# Editing an antibody Fv against a bacterial DUF2442 protein

The target is a bacterial DUF2442 domain-containing protein, or possibly one domain of it.

Target sequence: MIFHKIKNVKAMDNLILKIIFENEEVRYYDVKNLICEHKDFEILKDINLFTLVKVDTGGYGISWNDELDISCNTLYYSHYSPS

The site spans the N-terminal residues Met1 to Lys5, helical residues including Leu34, Phe41, Asn73, Thr74 and Tyr77, the strand from Leu68 to Ser71, and a loop bearing Tyr60.

Starting Fv: VH: EVKLHQSGAELVNPGASVKISCKAPGYSFAFHQIEWVKQRPGHGLEWIGEILPYPGFINYNEKFKDKATFTADTSSNTAYMQLSSLTSDDSAVYYCAKQPGQYWGQGTTVTVSS VL: DIELTQSPSSMYASLGERVTITCKASQDIDDFLNWFQQKPGKSPKTLIYHTDNLLDGVPSRFSGSGSGQDYSLIISSLEFEDMGIYYCLQNYGLPWTFGGGTKLELK

Nothing here is measured: all structures and outcomes are computed predictions. Binder residues are marked HC (heavy chain) or LC (light chain) and numbered sequentially along each chain; unmarked residues belong to the target. Each mutant is made from, and compared with, the template, meaning the best design so far.

## 1. HC Tyr54Asp / LC Phe32His

Q: What happens when HC Tyr54Asp/LC Phe32His makes two aromatic positions more polar?

A: Predicted affinity increases, and this mutant becomes the template. In CDR-H2, HC Asp54 keeps the backbone hydrogen bond to Thr74, but loses tyrosine's packing there and sits near the like-charged Glu37. In CDR-L1, LC His32 only grazes Lys5 and Tyr60, where phenylalanine packed against both and Phe3. The contacts do not explain the gain.

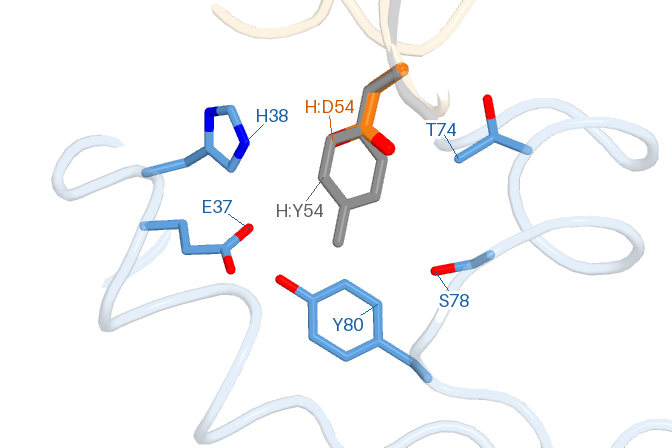
HC Tyr54Asp near Glu37, His38 and Thr74, with the old side chain gray, the new one orange and target residues blue. Throughout, dashed lines are the polar contacts of just the one model drawn; the description keeps to bonds found in a majority of the models.

## 2. HC Asp54Thr / LC Tyr92Ile

Q: How does HC Asp54Thr/LC Tyr92Ile fare?

A: It underperforms in silico. Threonine removes the like-charge pairing with Glu37 and keeps the bond to Thr74. However, CDR-L3 loses its faint touch on Ile2, and HC Ser28 loses a hydrogen bond to the Glu67 backbone. Either edit could be responsible.

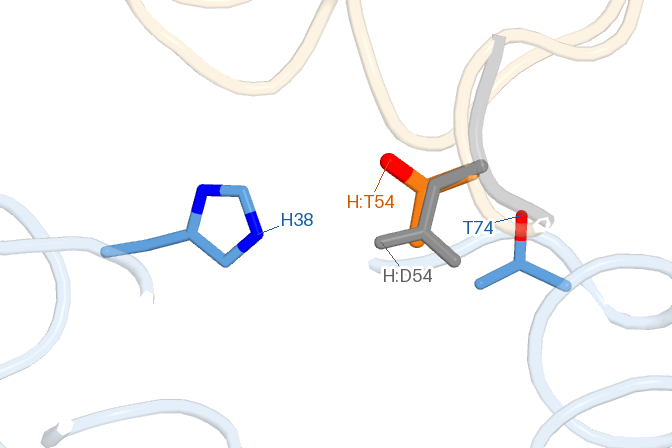
HC Asp54Thr beside His38 and Thr74.

## 3. HC Glu50Phe

Q: What does HC Glu50Phe do in CDR-H2?

A: Predicted affinity decreases sharply. Glutamate packs against Met1 and hydrogen-bonds to its backbone, whereas phenylalanine makes no lasting contact. HC Leu52 and LC Leu94 also lose Met1, suggesting that the carboxylate holds the target's N-terminus in place.

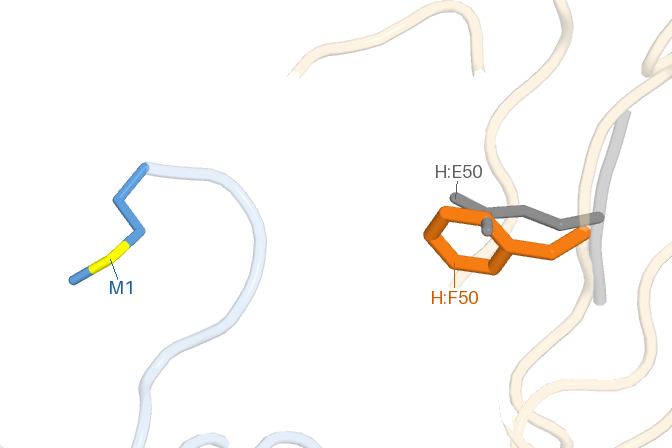
HC Glu50Phe next to Met1.

## 4. HC Ser28Phe / HC Glu50Asp

Q: What follows from HC Ser28Phe/Glu50Asp?

A: This mutant is expected to be a weaker binder. HC Asp50 preserves the Met1 contacts. In CDR-H1, phenylalanine gives up serine's hydrogen bonds to the Asp69 side chain and the Glu67 and Asp69 backbones, which probably outweighs the small gains elsewhere.

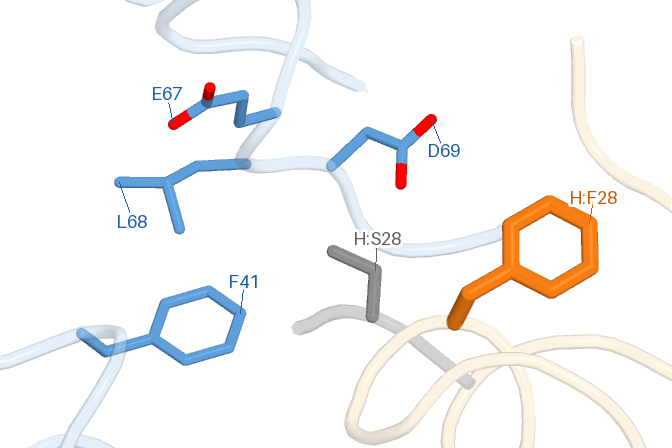
HC Ser28Phe near Glu67, Leu68 and Asp69.

## 5. LC Asn91Leu / LC Leu94Phe

Q: How does a more hydrophobic CDR-L3, LC Asn91Leu/Leu94Phe, compare?

A: Predicted affinity decreases. LC Leu91 packs on Phe3 as asparagine did, and LC Phe94 reaches Ile2 as well as Met1. LC His32 gains contact with Lys5, while LC Tyr49 leaves Tyr60. These mixed shifts offer no clear explanation.

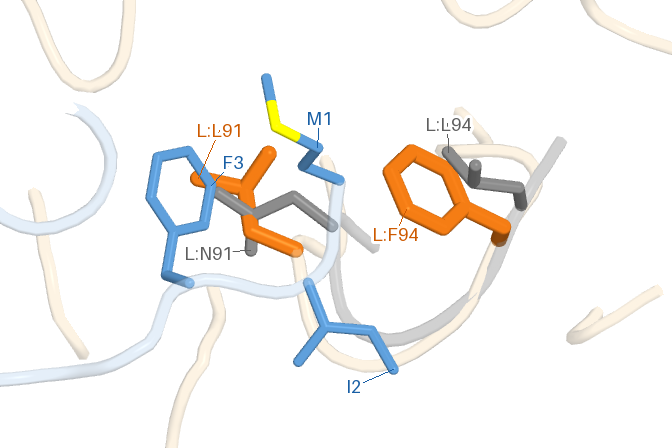
LC Asn91Leu/Leu94Phe beside Met1, Ile2 and Phe3.

## 6. HC Ser28Trp / HC Asp54Gln

Q: What is the effect of HC Ser28Trp/Asp54Gln?

A: The mutant underperforms in silico. HC Gln54 retains the backbone bond to Thr74. Tryptophan merely brushes Asp69, replacing none of serine's hydrogen bonds, and HC Tyr27 loses Leu68. This acidic edge seems to suit a small hydroxyl better than a large ring.

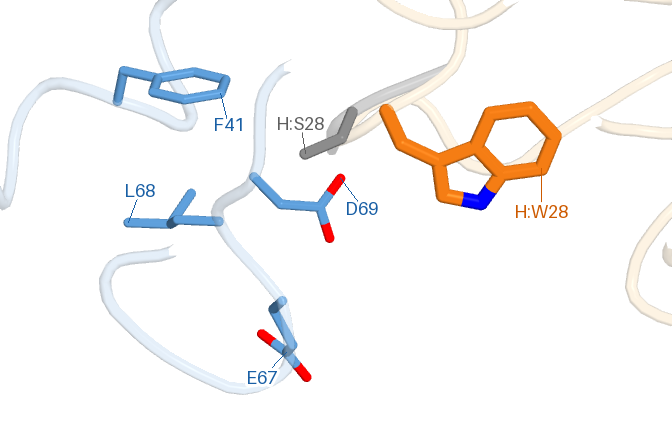
HC Ser28Trp near Glu67, Leu68 and Asp69.

## 7. HC Tyr27Arg / HC Pro55Ala

Q: How does the Fv respond to HC Tyr27Arg/Pro55Ala?

A: A much weaker binder is expected. In CDR-H1, arginine keeps Asp40 and Leu68 but loses Glu67, forming no salt bridge despite the nearby acids. Alanine still packs on Tyr77, yet HC Asp54 loses its bond to Thr74, perhaps because proline was shaping CDR-H2.

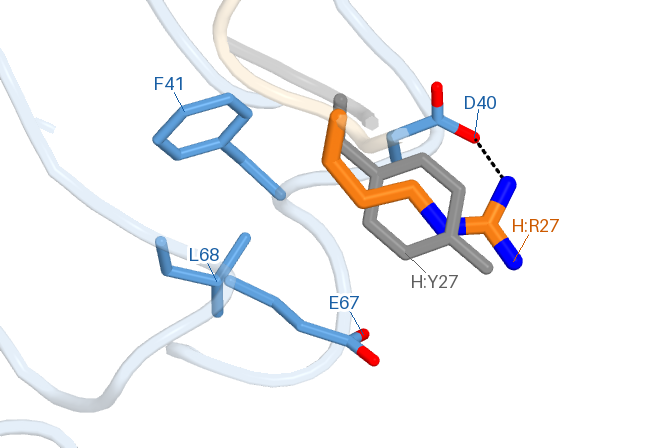
HC Tyr27Arg near Asp40, Glu67 and Leu68.

## 8. HC Glu50Val

Q: What comes of HC Glu50Val?

A: Predicted affinity falls steeply. Valine cannot supply the side-chain hydrogen bond and loses Met1 altogether, while HC Gln99 slips off Phe3. Since a small hydrophobe suffers as a large one does, the missing carboxylate is a likelier cause than bulk.

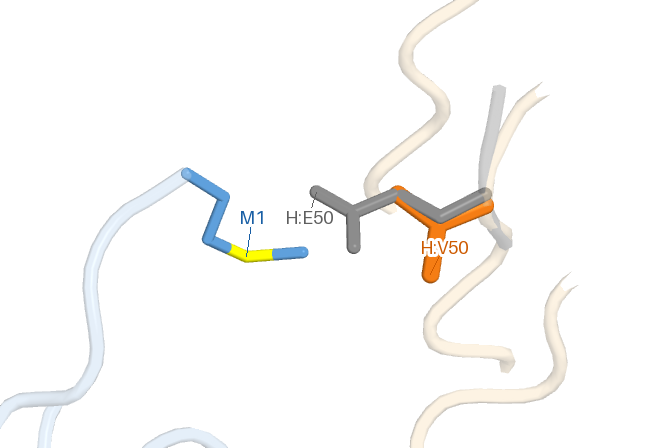
HC Glu50Val next to Met1.

## 9. HC Glu50Pro / LC Asn91Leu

Q: Where does HC Glu50Pro/LC Asn91Leu stand?

A: It underperforms in silico. Proline also loses Met1, and LC Leu91 trades packing on Phe3 for a glancing contact with Ile2. HC Pro100 replaces HC Gln99 against Phe3, apparently without making up the loss.

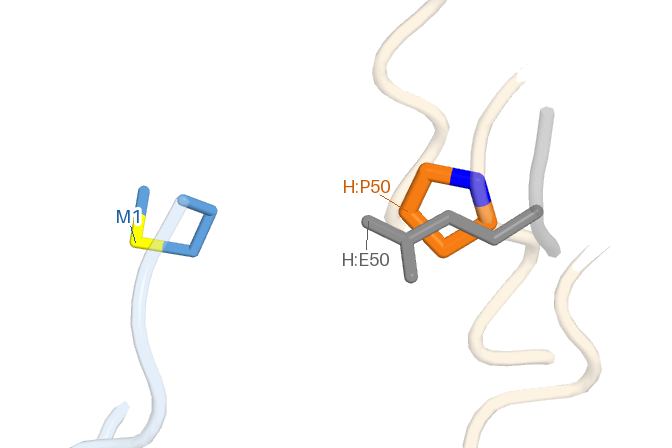
HC Glu50Pro next to Met1.

## 10. HC Tyr27Asn / LC Tyr49Gln

Q: What if two tyrosines become amides, in HC Tyr27Asn/LC Tyr49Gln?

A: Predicted affinity is essentially unchanged, and the template stays. HC Asn27 keeps Asp40 but not Glu67 or Leu68, and the framework residue LC Gln49 scarcely reaches Tyr60. New packing by HC Pro100 on Phe3 and Ser71 may compensate. Neither ring appears essential.

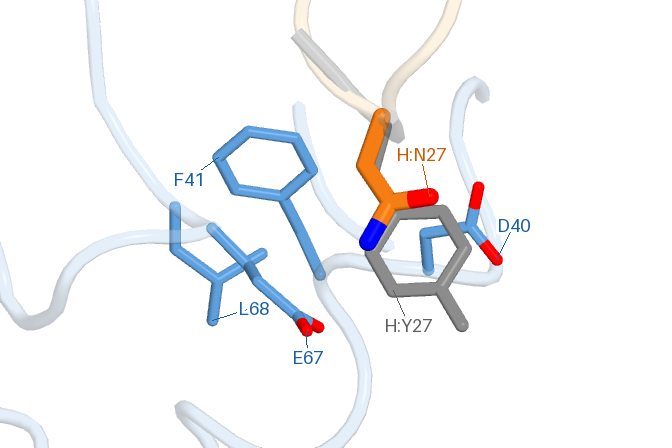
HC Tyr27Asn near Asp40, Glu67 and Leu68.

## 11. HC Leu52Gly

Q: What does removing a CDR-H2 side chain with HC Leu52Gly do?

A: The mutant underperforms badly in silico, and its placement on the target is unreliable. Leucine packs against Met1 and Asn73. Glycine may leave a gap and loosen the loop, though the uncertain structure cannot confirm this.

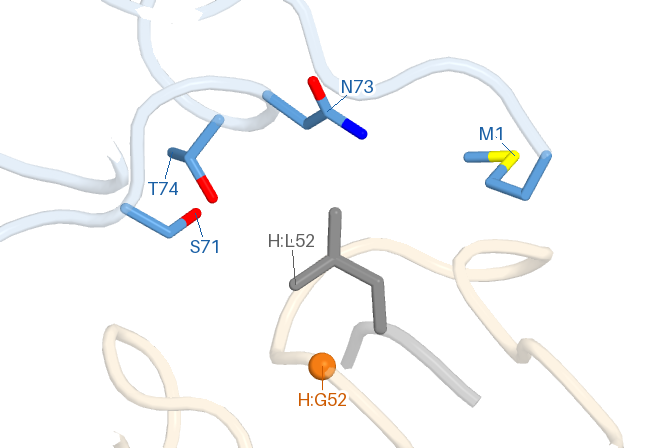
HC Leu52Gly near Met1 and Asn73.

## 12. HC unchanged, LC His50Asp

Q: What does LC His50Asp do in CDR-L2?

A: It is expected to give a stronger binder and is carried forward. Histidine's hydrogen bond to Lys5 becomes a salt bridge, and aspartate adds a hydrogen bond to Tyr60 while still packing against it. A carboxylate plausibly complements both the lysine's charge and the tyrosine's hydroxyl.

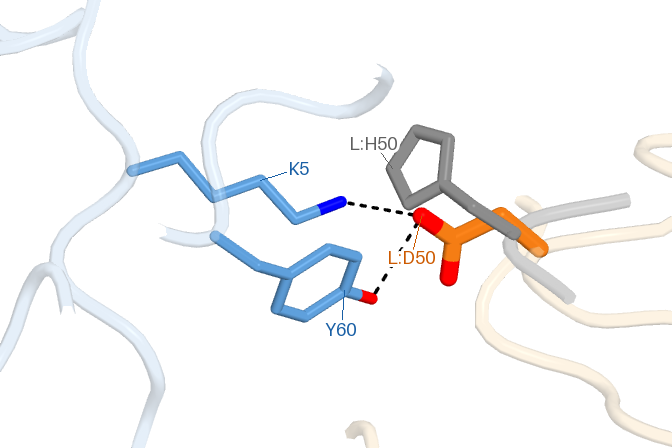
LC His50Asp beside Lys5 and Tyr60.

## 13. HC Phe31Leu / HC Gln33Asn

Q: How do the smaller CDR-H1 side chains of HC Phe31Leu/Gln33Asn perform?

A: Predicted affinity decreases. Leucine keeps the backbone bonds to Ser71 and Thr74 and the packing on Leu34, His38, Phe41 and Ile70, losing only the packing on Thr74. Asparagine seems too short to retain glutamine's hydrogen bond to Asn73 or its firm contact with Met1 and Phe3.

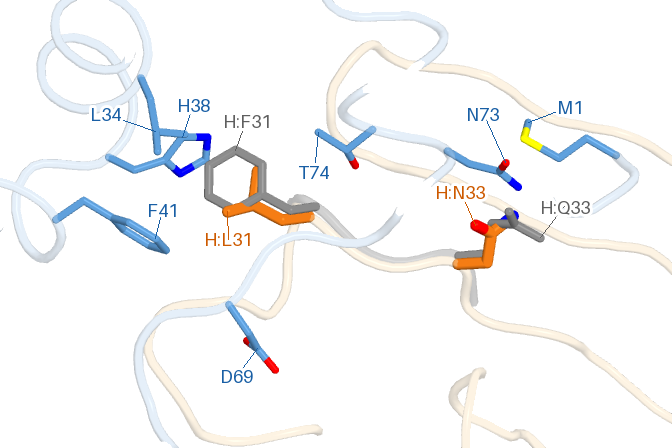
HC Phe31Leu/Gln33Asn among Met1, Leu34, His38, Phe41, Asn73 and Thr74.

## 14. HC Tyr27Met / HC Pro55Met

Q: What results from HC Tyr27Met/Pro55Met?

A: Predicted affinity decreases greatly. HC Met27 loses Leu68 and only skims Asp40 and Glu67. HC Met55 keeps Tyr77, but the HC Asp54 bond to Thr74 disappears, as in mutant 7. With HC Tyr27Asn tolerated in mutant 10, proline's removal is the likelier cause, although it is not tested alone.

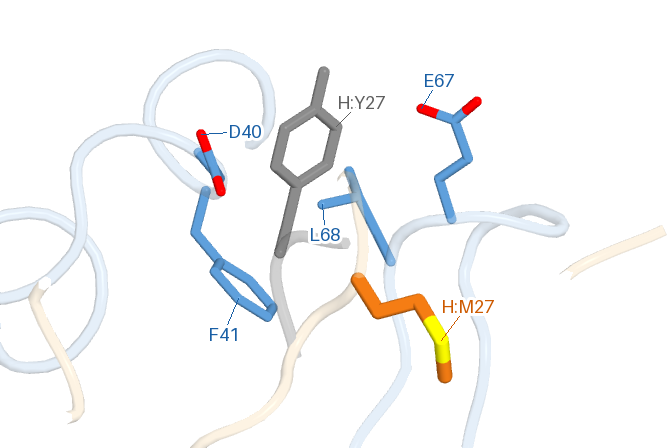
HC Tyr27Met near Asp40, Glu67 and Leu68.

## 15. HC Gln33Leu

Q: How does HC Gln33Leu compare with the template?

A: It is expected to be a far weaker binder. Leucine still packs on Met1 and Phe3 but cannot hydrogen-bond to Asn73. Neighbouring HC His32 also loses its bond to Asp69 and its packing on Ile70. Glutamine's amide probably helps align CDR-H1.

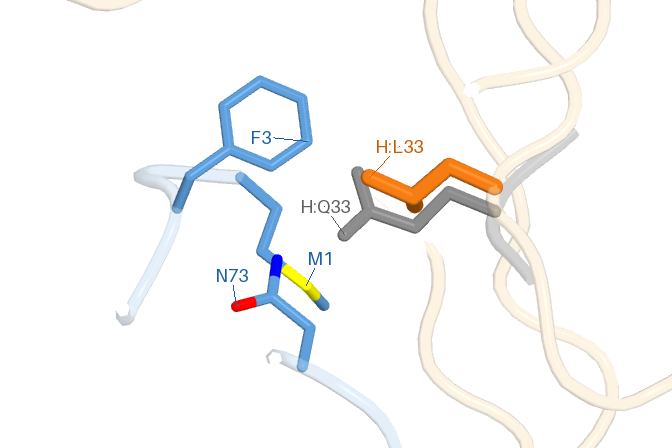
HC Gln33Leu beside Met1, Phe3 and Asn73.

## 16. HC Glu50Trp / LC Asp50Val

Q: What happens with HC Glu50Trp/LC Asp50Val?

A: The mutant underperforms severely in silico, with no trustworthy arrangement of the complex. The edits remove the carboxylates that engage Met1 and Lys5, respectively. Both losses probably matter, but their shares are unknown.

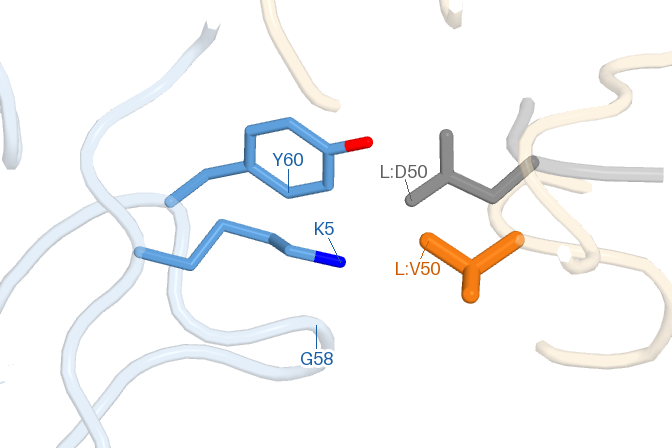
LC Asp50Val near Lys5 and Tyr60.

## 17. HC Glu50Asp / HC Phe57Ile

Q: What does HC Glu50Asp/Phe57Ile bring to CDR-H2?

A: Predicted affinity increases, making this the template. Aspartate keeps glutamate's Met1 contacts, and isoleucine packs on Met1 and Tyr77 as phenylalanine did. HC Gln33 gains a hydrogen bond to the Met1 backbone, and LC Leu94 reaches Ile2. The smaller pair may seat the N-terminus better, though neither edit can be credited alone.

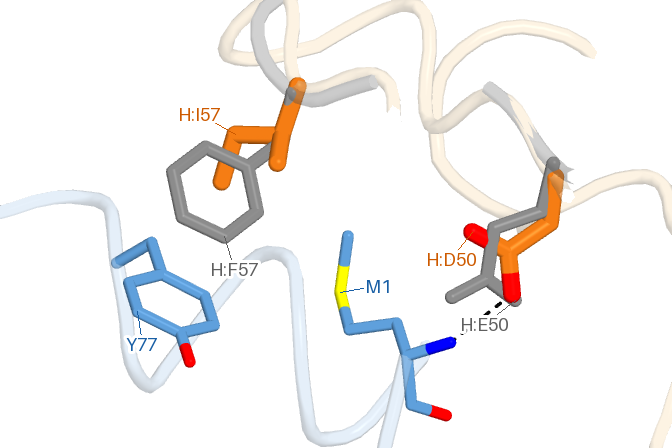
HC Glu50Asp/Phe57Ile beside Met1 and Tyr77.

## 18. HC Phe31Leu / LC Trp96Met

Q: What is the result of HC Phe31Leu/LC Trp96Met?

A: It performs about equally in silico, so the template stays. Leucine again keeps all but the packing on Thr74, while methionine in CDR-L3 loses tryptophan's contact with Phe3. This tolerance suggests that HC Gln33Asn is the costlier edit in mutant 13.

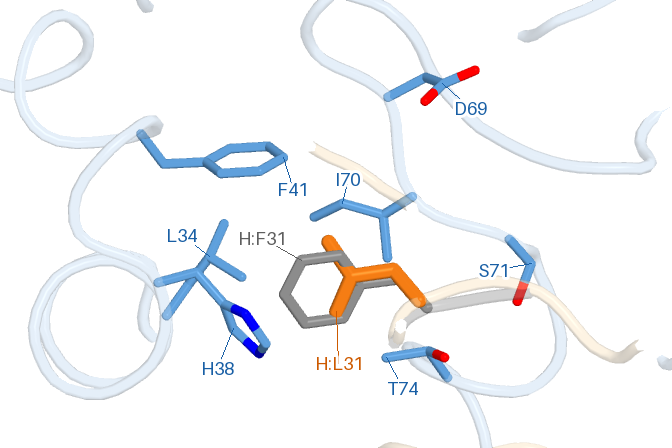
HC Phe31Leu among Leu34, His38, Phe41, Ile70, Ser71 and Thr74.

## The best design

Mutant 17 is the overall best, carrying HC Glu50Asp/Tyr54Asp/Phe57Ile and LC Phe32His/His50Asp. It is expected to be a much stronger binder than the starting Fv, and its interface is modelled with confidence.

Final Fv: VH: EVKLHQSGAELVNPGASVKISCKAPGYSFAFHQIEWVKQRPGHGLEWIGDILPDPGIINYNEKFKDKATFTADTSSNTAYMQLSSLTSDDSAVYYCAKQPGQYWGQGTTVTVSS VL: DIELTQSPSSMYASLGERVTITCKASQDIDDHLNWFQQKPGKSPKTLIYDTDNLLDGVPSRFSGSGSGQDYSLIISSLEFEDMGIYYCLQNYGLPWTFGGGTKLELK

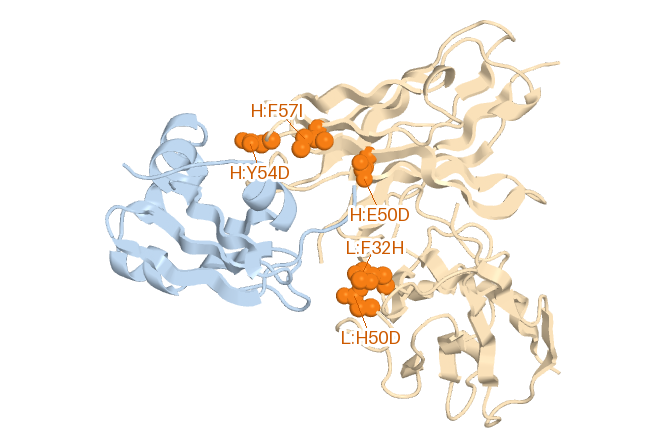
The final complex, with the target pale blue, the binder pale orange and side chains that differ from the start as orange spheres.

## What this target wants

Around Met1 and Asn73, the predictions favor an acid at HC 50, glutamine at HC 33 and leucine at HC 52, with isoleucine at HC 57 working alongside HC Asp50. Facing Lys5 and Tyr60, they favor aspartate at LC 50.

Along the target strand, they favor serine at HC 28 and a hydrophobe at HC 31, either phenylalanine or apparently leucine, whose backbone bonds to Ser71 and Thr74. HC Pro55 seems worth keeping to support the HC 54 backbone bond to Thr74. The rings at HC 27, LC 49 and LC 96 look more negotiable.

The predictions disfavor nonpolar residues at HC 50, leucine at HC 33, glycine at HC 52 and large rings at HC 28. Trading a well-placed polar contact for hydrophobic bulk repeatedly goes with lower predicted affinity.